Biochemist: Which surface does our nanobody cover on its target, a phage protein from Acinetobacter?

The target is: MKITLLEVQKVFTDMLNHRISREQAEAWAATKMNALDNNELFFDPATTEDLLWEAVLYLSGIGLKIAPDKYMENEDGIKEMFDSYWN

The starting nanobody is: QLQLVESGGGLVQAGGSMRLSCAASGTISGYFMGWHRQAPGKQRELVARIFGERTFYDDSVKGRFTISRDNTKNTVYLQMNSLKVEDTAVYYCAAVGRYGVGGGGFLLYWGQGTQVTVSS

Modelled complex:
Amino acid sequence: MKITLLEVQKVFTDMLNHRISREQAEAWAATKMNALDNNELFFDPATTEDLLWEAVLYLSGIGLKIAPDKYMENEDGIKEMFDSYWN
Amino acid sequence: QLQLVESGGGLVQAGGSMRLSCAASGTISGYFMGWHRQAPGKQRELVARIFGERTFYDDSVKGRFTISRDNTKNTVYLQMNSLKVEDTAVYYCAAVGRYGVGGGGFLLYWGQGTQVTVSS
């Protein structure tokens, strides 16, 4: 299984534009995490491994809530995180 | 189980500075670490968080507070400068990370909190 900068960027933008839920972004990240745990995940290009891995870890917890109606991370936080990777 | 212990809170005059520490019982490398606060009569709210080298701050504290981490000490810090009365709250350390190898899923860990009181 391969992971690219463009793929991760699309997950962030789809989530920020409400085309997917945070839980759907989490599910996508869980698939990548499982592939990594099985030594089946390849970072393309390999030089982006640290960046892409950090982004996958971030998205893996993006649906966590601190209260029934309140996510741990707010939308401004998601946008700043996204901007820190690509801007 | 990761355990978090906050310290450094207390009474400070407005305009003053204070540094909070959050000591973790294990490695914090790869954890989403943050500080939240709960003022009297309010919900707990995010103040700042750090993930890798990337930081986020609530607008109410931006420019005044700095979050940092020391992975060799498994400790996260919140440096609070130019404190205001509205910063008065219980401050909680939070960590988000994987639940063990092969366990799957992510867990949210909280400390017990440290009181910060800013007097005018």
């Amino acid at each position: 299984m391969k992971i690219t900068l463009l793929e991760v960027q699309k997950v962030f933008t789809d989530m920020l534009n409400h085309r997917i839920s945070r839980e759907q972004a989490e599910a996508w990240a869980a698939t990548k995490m499982n592939a990594l745990d099985n030594n089946e995940l390849f970072f393309d290009p390999a030089t982006t491994e640290d960046l892409l891995w950090e982004a996958v870890l971030y998205l893996s917890g993006i649906g966590l809530k601190i209260a029934p109606d309140k996510y741990m991370e707010n939308e401004d936080g998601i946008k700043e995180m996204f901007d820190s990777y690509w801007n | 189980q990761l355990q978090l212990v906050e310290s450094g809170g207390g009474l400070v005059q407005a305009g003053g500075s204070m540094r909070l520490s959050c000591a973790a019982s294990g490695t914090i490398s790869g954890y989403f670490m943050g500080w939240h606060r709960q003022a009297p009569g309010k919900q707990r709210e995010l103040v700042a968080r750090i993930f890798g080298e990337r930081t986020f701050y609530d607008d109410s504290v931006k420019g005044r507070f700095t979050i940092s981490r020391d992975n060799t000490k498994n400790t996260v810090y919140l440096q609070m400068n130019s404190l205001k009365v509205e910063d008065t709250a219980v401050y909680y350390c939070a960590a988000v990370g994987r639940y063990g190898v092969g366990g799957g899923g992510f867990l949210l860990y909280w400390g017990q909190g440290t009181q910060v009181t800013v007097s005018s």

Structural biologist: It covers several helical segments and a loop, where hydrophobic side chains lie among acidic ones. All structures and binding effects here are computed, not measured. Numbering runs sequentially along each chain rather than by an antibody scheme, and each round edits the best design so far, the template.

Biochemist: Where does p.Leu107Arg stand relative to the starting template?

Structural biologist: Ahead in predicted binding, so it becomes the template. This CDR3 leucine has no steady target contact, and arginine only grazes target Leu64. A positive charge may suit the acidic surface, but the contacts don't explain the gain.

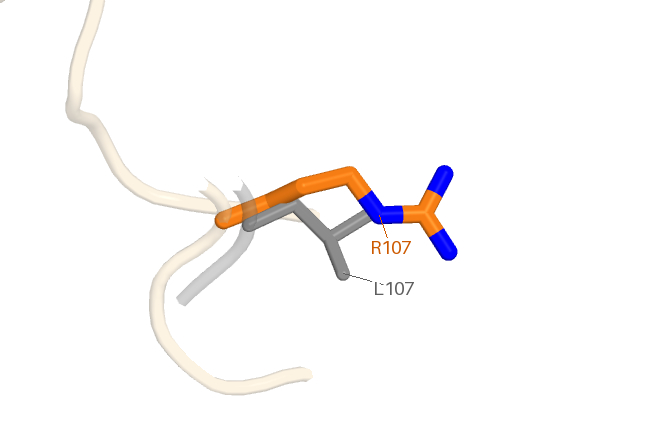
Close-up of p.Leu107Arg, old side chain gray and new orange, with no target residue (blue in other close-ups) near enough to be drawn. Only one of the repeated predictions is pictured each time, with dashes for its possible hydrogen bonds; some don't hold up in repeat predictions, and the text doesn't count them.

Biochemist: Should p.Phe106Asn be considered a gain-of-binding edit?

Structural biologist: No, it is predicted to lose binding. In CDR3, phenylalanine rests against target Met33, Leu57, Ser60 and Gly61. Asparagine instead meets target Leu64 and hydrogen-bonds to the Ser60 backbone, while binder Arg44 loses its backbone bond to target Lys70. The new bond probably cannot repay the lost hydrophobic packing.

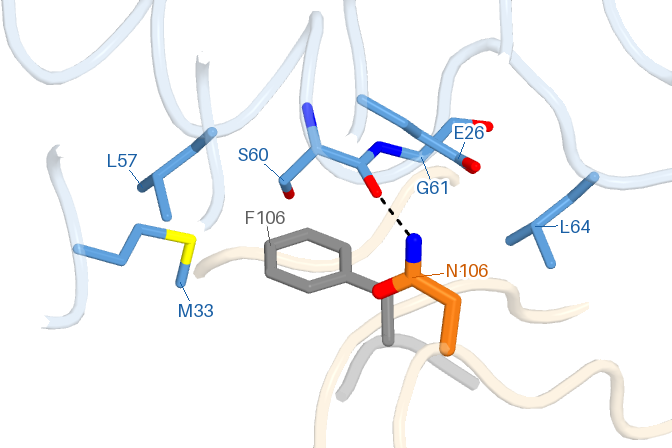
The p.Phe106Asn edit with target Met33, Leu57, Ser60, Gly61 and Leu64.

Biochemist: Does p.Arg54Phe retain, exceed or fall short of the template's binding?

Structural biologist: It falls short in the prediction. This CDR2 arginine forms a salt bridge with target Glu54, hydrogen-bonds to Ser84 and lies against Met81 and Tyr85. Phenylalanine adds packing with target Leu51 and Trp86 but gives up both polar bonds, apparently a poor trade. Nearby, binder Thr55 gains a backbone bond to target Tyr85, and binder Phe56 leaves target Asp76.

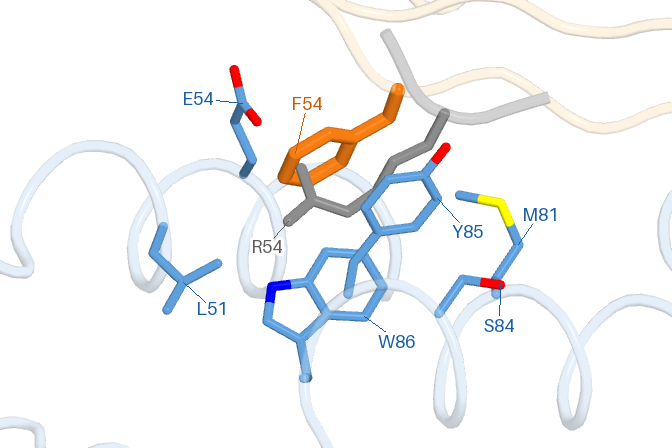
The p.Arg54Phe edit with target Leu51, Glu54, Met81, Ser84, Tyr85 and Trp86.

Biochemist: Does p.Phe56Lys show enhanced affinity over the template?

Structural biologist: No, predicted affinity is diminished. The CDR2 ring lies across target Asn74, Asp76, Gly77 and Glu80. Lysine keeps all but Asn74, yet forms no salt bridge, and binder Lys62 loses its own with target Glu80. Acidic as it is, this patch seems to prefer a flat ring.

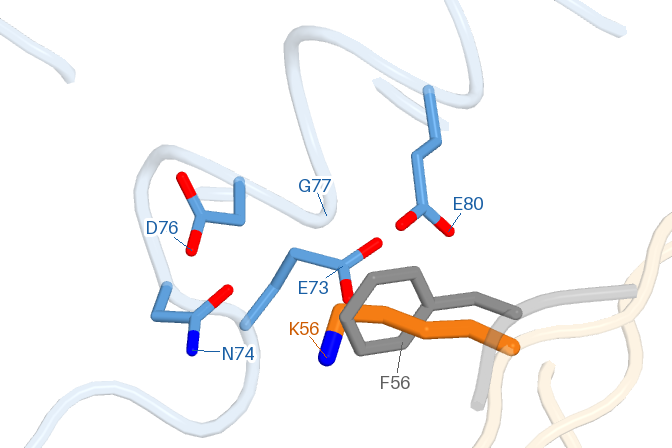
The p.Phe56Lys edit with target Asn74, Asp76, Gly77 and Glu80.

Biochemist: Where does p.Leu108Val stand against the template?

Structural biologist: Level with it, as modelled, so leucine stays. Both side chains reach target Met72 from CDR3, and valine also meets target Leu64. A smaller hydrophobic residue appears sufficient beside this loop.

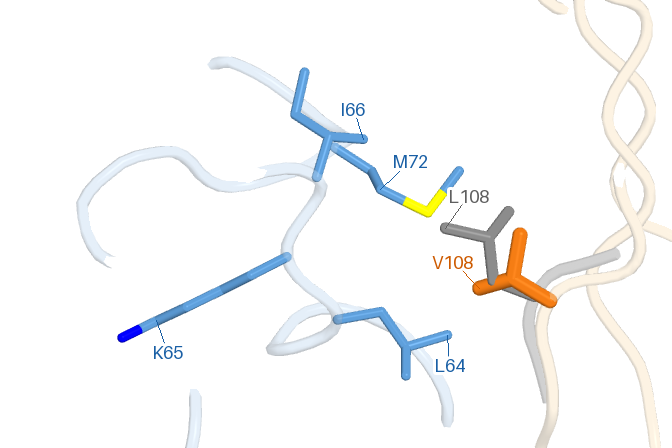
The p.Leu108Val edit with target Leu64, Lys65, Ile66 and Met72.

Biochemist: Does p.Gly103Leu count as a gain in binding?

Structural biologist: No, it is computed to be neutral and isn't kept. The CDR3 glycine only brushes target Asp37, and leucine finds no lasting partner, so its bulk presumably goes unused.

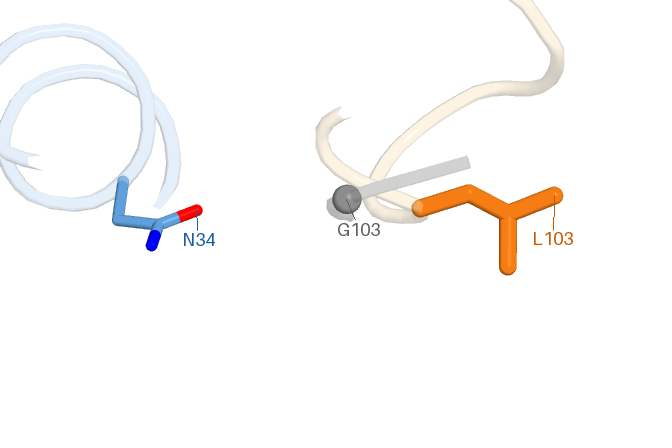
The p.Gly103Leu edit with target Asn34.

Biochemist: Does p.Leu108Glu match, exceed or fall short of the template?

Structural biologist: It falls far short in predicted binding. Leucine sits against target Met72, whereas the glutamate variant cannot be placed reliably, leaving no new contacts to interpret. The cost of burying a charge beside methionine is a plausible cause.

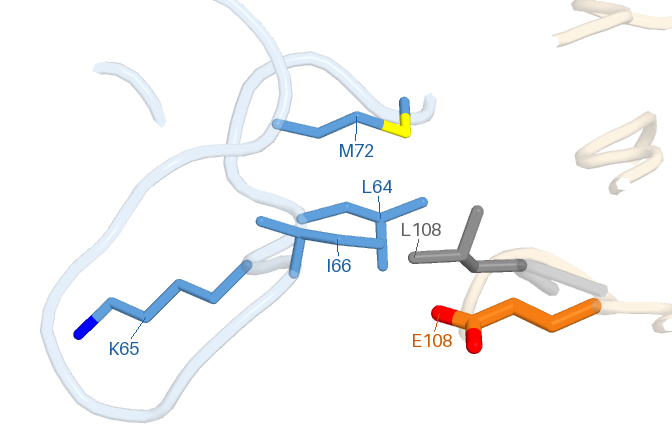
The p.Leu108Glu edit with target Leu64, Lys65, Ile66 and Met72.

Biochemist: Is affinity enhanced by p.Phe32Trp?

Structural biologist: Yes, predicted affinity is enhanced, and the edit joins p.Leu107Arg in the template. In CDR1, phenylalanine contacts target Leu57 and Tyr58. Tryptophan keeps Tyr58, reaches target Met72 and hydrogen-bonds to Glu73, while binder His36 gains contact with target Ile66. The larger ring, with an NH donor that phenylalanine lacks, may span helix and loop better.

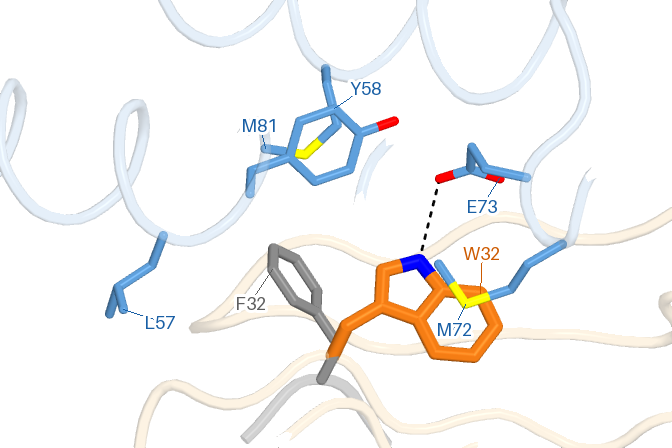
The p.Phe32Trp edit with target Leu57, Tyr58, Met72 and Glu73.

Biochemist: Where does p.Arg49Met stand relative to this new template?

Structural biologist: Far behind, by prediction. This CDR2 arginine makes a salt bridge with target Glu73 and a hydrogen bond to the Gly77 backbone. Methionine can make neither; it contacts target Met72, and the nanobody sits differently. That suggests arginine helps fix the binder's orientation.

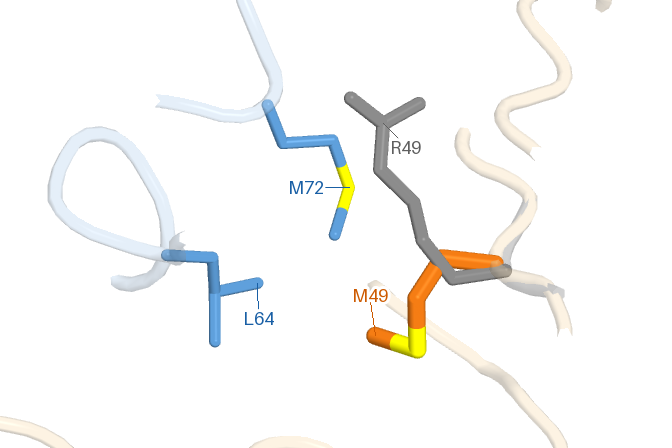
The p.Arg49Met edit, with the old binder laid onto the new pose, beside target Leu64 and Met72.

Biochemist: Is p.Phe56Leu a gain-of-binding edit?

Structural biologist: No, it loses binding in the model. Where the ring covers target Asn74, Asp76, Gly77 and Glu80, leucine holds only Gly77. Binder Trp32 also loses its packing with target Tyr58 and its bond to Glu73. Hydrophobicity without the ring's breadth seems insufficient.

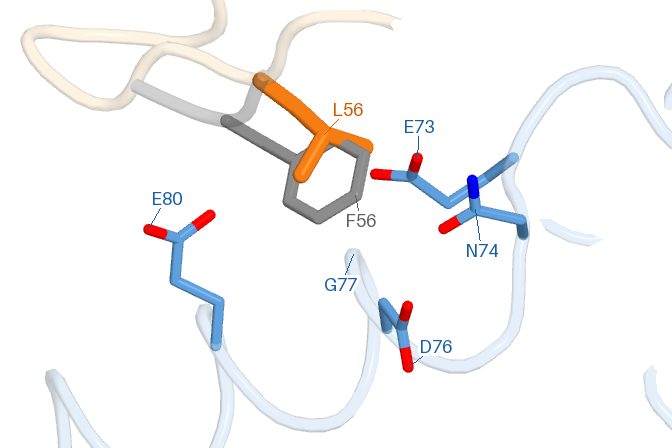
The p.Phe56Leu edit with target Asn74, Asp76, Gly77 and Glu80.

Biochemist: Does p.Trp32Ala retain the template's binding, exceed it or fall short?

Structural biologist: It is predicted to fall far short. Tryptophan engages target Tyr58, Met72 and Glu73, while alanine makes no steady contact. A methyl group is probably too short to fill that space.

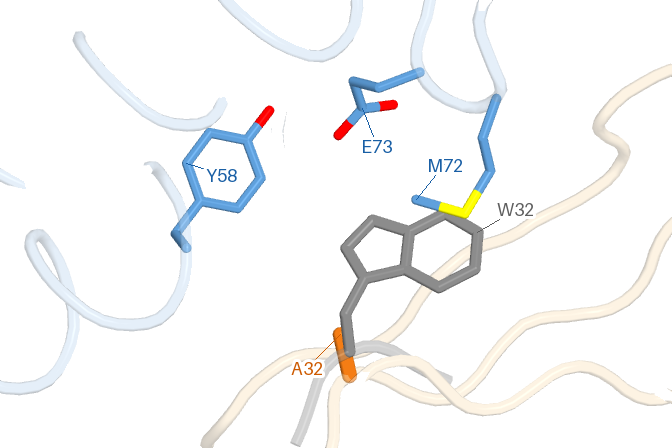
The p.Trp32Ala edit with target Tyr58, Met72 and Glu73.

Biochemist: Does p.Arg49His enhance affinity?

Structural biologist: No, computed affinity is diminished. Histidine hydrogen-bonds to target Glu73 and touches Met81, but arginine's salt bridge and its bond to the target Gly77 backbone are gone. Binder Trp32 also loses its bond to target Glu73. Keeping a polar link may explain why histidine costs less than methionine.

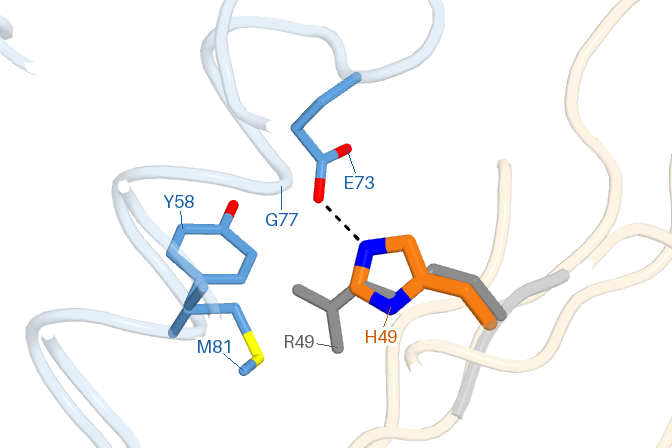
The p.Arg49His edit with target Tyr58, Glu73, Gly77 and Met81.

Biochemist: How does p.Phe51Ile stand against the template?

Structural biologist: Level in predicted binding, so it isn't adopted. At this CDR2 position, both residues lie against target Glu54, Leu57, Tyr58 and Met81, suggesting that aromaticity is dispensable. Among other shifts, binder Trp32 trades its bond to target Glu73 for contact with Gly61, so that bond doesn't look essential either.

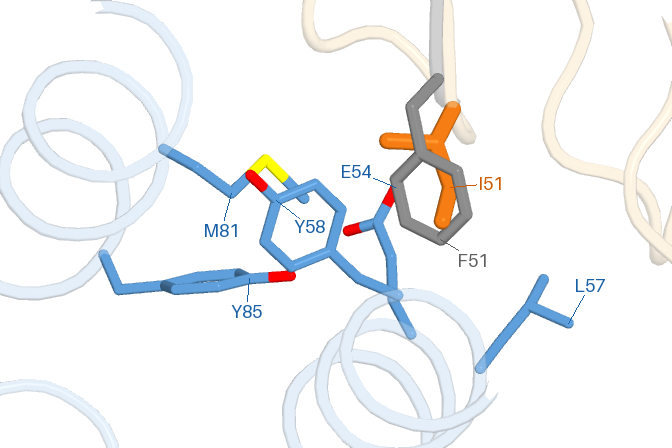
The p.Phe51Ile edit with target Glu54, Leu57, Tyr58 and Met81.

Biochemist: Should we call p.Phe51Thr a gain in binding?

Structural biologist: No, modelled binding is neutral, and phenylalanine stays. Threonine gives up target Leu57 and Tyr58 but keeps Met81 and Glu54. Both it and the backbone of binder Gly52 hydrogen-bond to that glutamate, which may offset the lost packing.

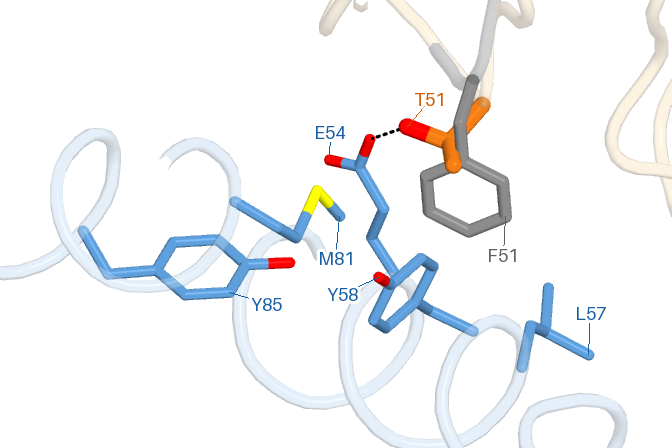
The p.Phe51Thr edit with target Glu54, Leu57, Tyr58 and Met81.

Biochemist: Does p.Arg54Gly retain, exceed or fall short of the template's binding?

Structural biologist: It exceeds it in the prediction and becomes the template. Arginine's salt bridge to target Glu54, its bond to Ser84 and its packing give way to a backbone hydrogen bond with target Tyr85. The contacts alone don't explain that gain. Since phenylalanine fares worse here, glycine's small size or backbone freedom may let CDR2 settle more comfortably.

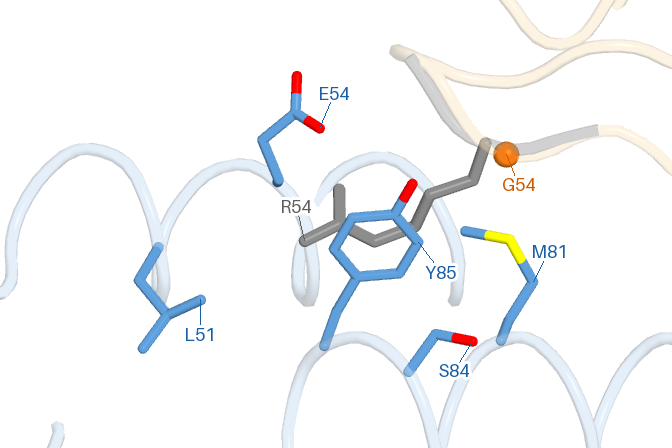
The p.Arg54Gly edit with target Glu54, Met81, Ser84 and Tyr85.

Biochemist: Does p.Gly103Glu show enhanced affinity over that template?

Structural biologist: No, expected affinity is comparable, so glycine remains. In this template its backbone hydrogen-bonds to target Asp37, whereas glutamate has no stable contact. That bond apparently contributes little.

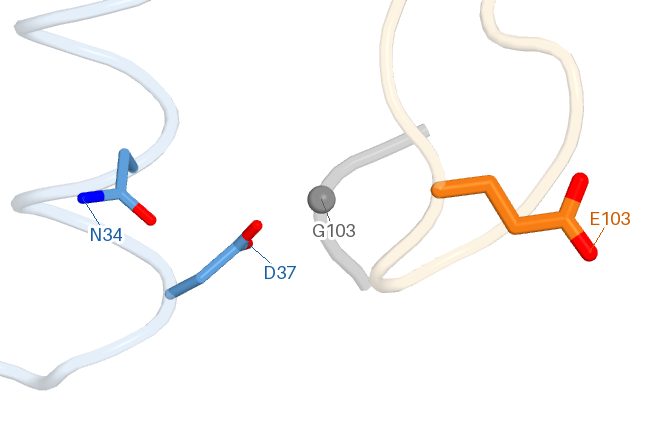
The p.Gly103Glu edit with target Asn34 and Asp37.

Biochemist: Where does p.Phe51Lys stand relative to the template?

Structural biologist: Far behind in predicted binding. Phenylalanine nestles among target Glu54, Leu57, Tyr58 and Met81; with lysine, no trustworthy arrangement of the complex emerges. As isoleucine and threonine are tolerated, the likely problem is a long, charged side chain in a largely hydrophobic site.

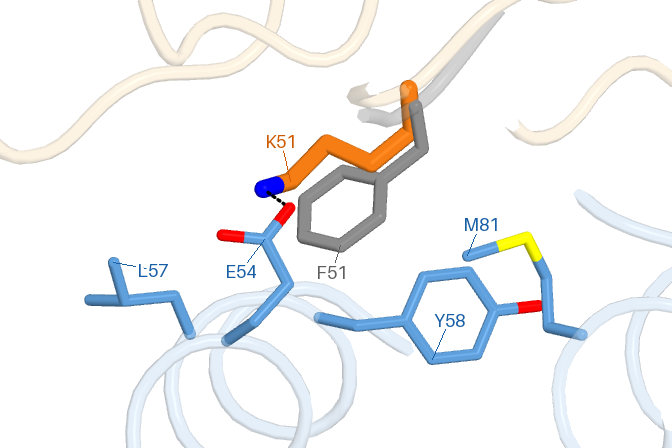
The p.Phe51Lys edit with target Glu54, Leu57, Tyr58 and Met81.

Biochemist: Should p.Phe56Val be considered a gain-of-binding edit?

Structural biologist: No, it has a large predicted loss. The ring here covers target Asn74, Asp76 and Gly77, while valine merely skims target Glu73, Asn74, Gly77 and Glu80. Binder Arg49 also loses contact with target Met81. Valine probably lacks the reach, which fits its costing more than leucine or lysine.

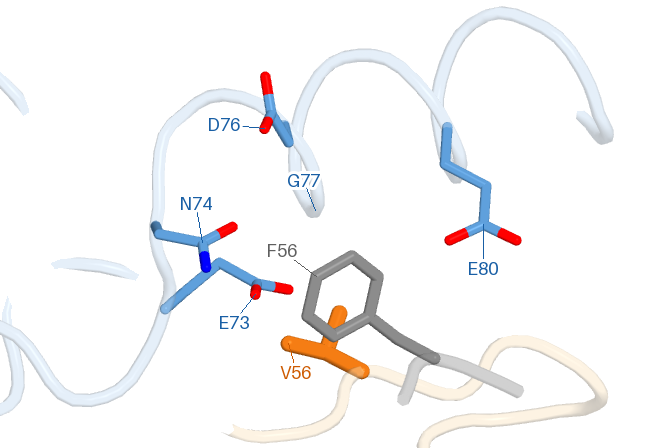
The p.Phe56Val edit with target Glu73, Asn74, Asp76, Gly77 and Glu80.

Biochemist: Which design comes out best overall?

Structural biologist: The one carrying p.Phe32Trp + p.Arg54Gly + p.Leu107Arg. It is predicted to bind far better than the start, and its interface is modelled with confidence.

Its sequence is: QLQLVESGGGLVQAGGSMRLSCAASGTISGYWMGWHRQAPGKQRELVARIFGEGTFYDDSVKGRFTISRDNTKNTVYLQMNSLKVEDTAVYYCAAVGRYGVGGGGFRLYWGQGTQVTVSS

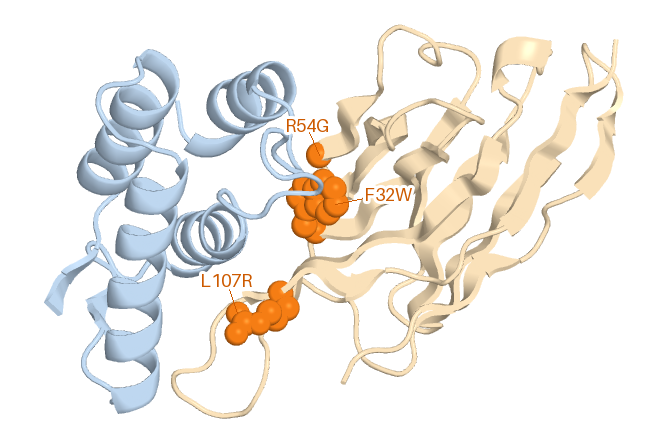
The whole final complex, target pale blue and binder pale orange, with the side chains that differ from the start as orange spheres.

Biochemist: So what does this target want from a binder?

Structural biologist: The predictions favor arginine at binder position 49, tied to target Glu73 and the Gly77 backbone, together with broad aromatic side chains: tryptophan at 32 against target Tyr58 and Met72, phenylalanine at 56 over target Gly77, and phenylalanine at 106 against target Met33 and Leu57. Binder position 108 suits a hydrophobic residue, leucine or valine, while 51 accepts phenylalanine, isoleucine or threonine. Glycine is favored at binder position 54 and arginine at 107, for less certain reasons, and 103 tolerates both replacements tried.

In the binder, the predictions argue against lysine at 51, glutamate at 108, phenylalanine at 54, replacing Arg49, and giving up the rings at 32, 56 or 106. Although this surface is acidic, they don't favor adding a positive charge where a ring already fits.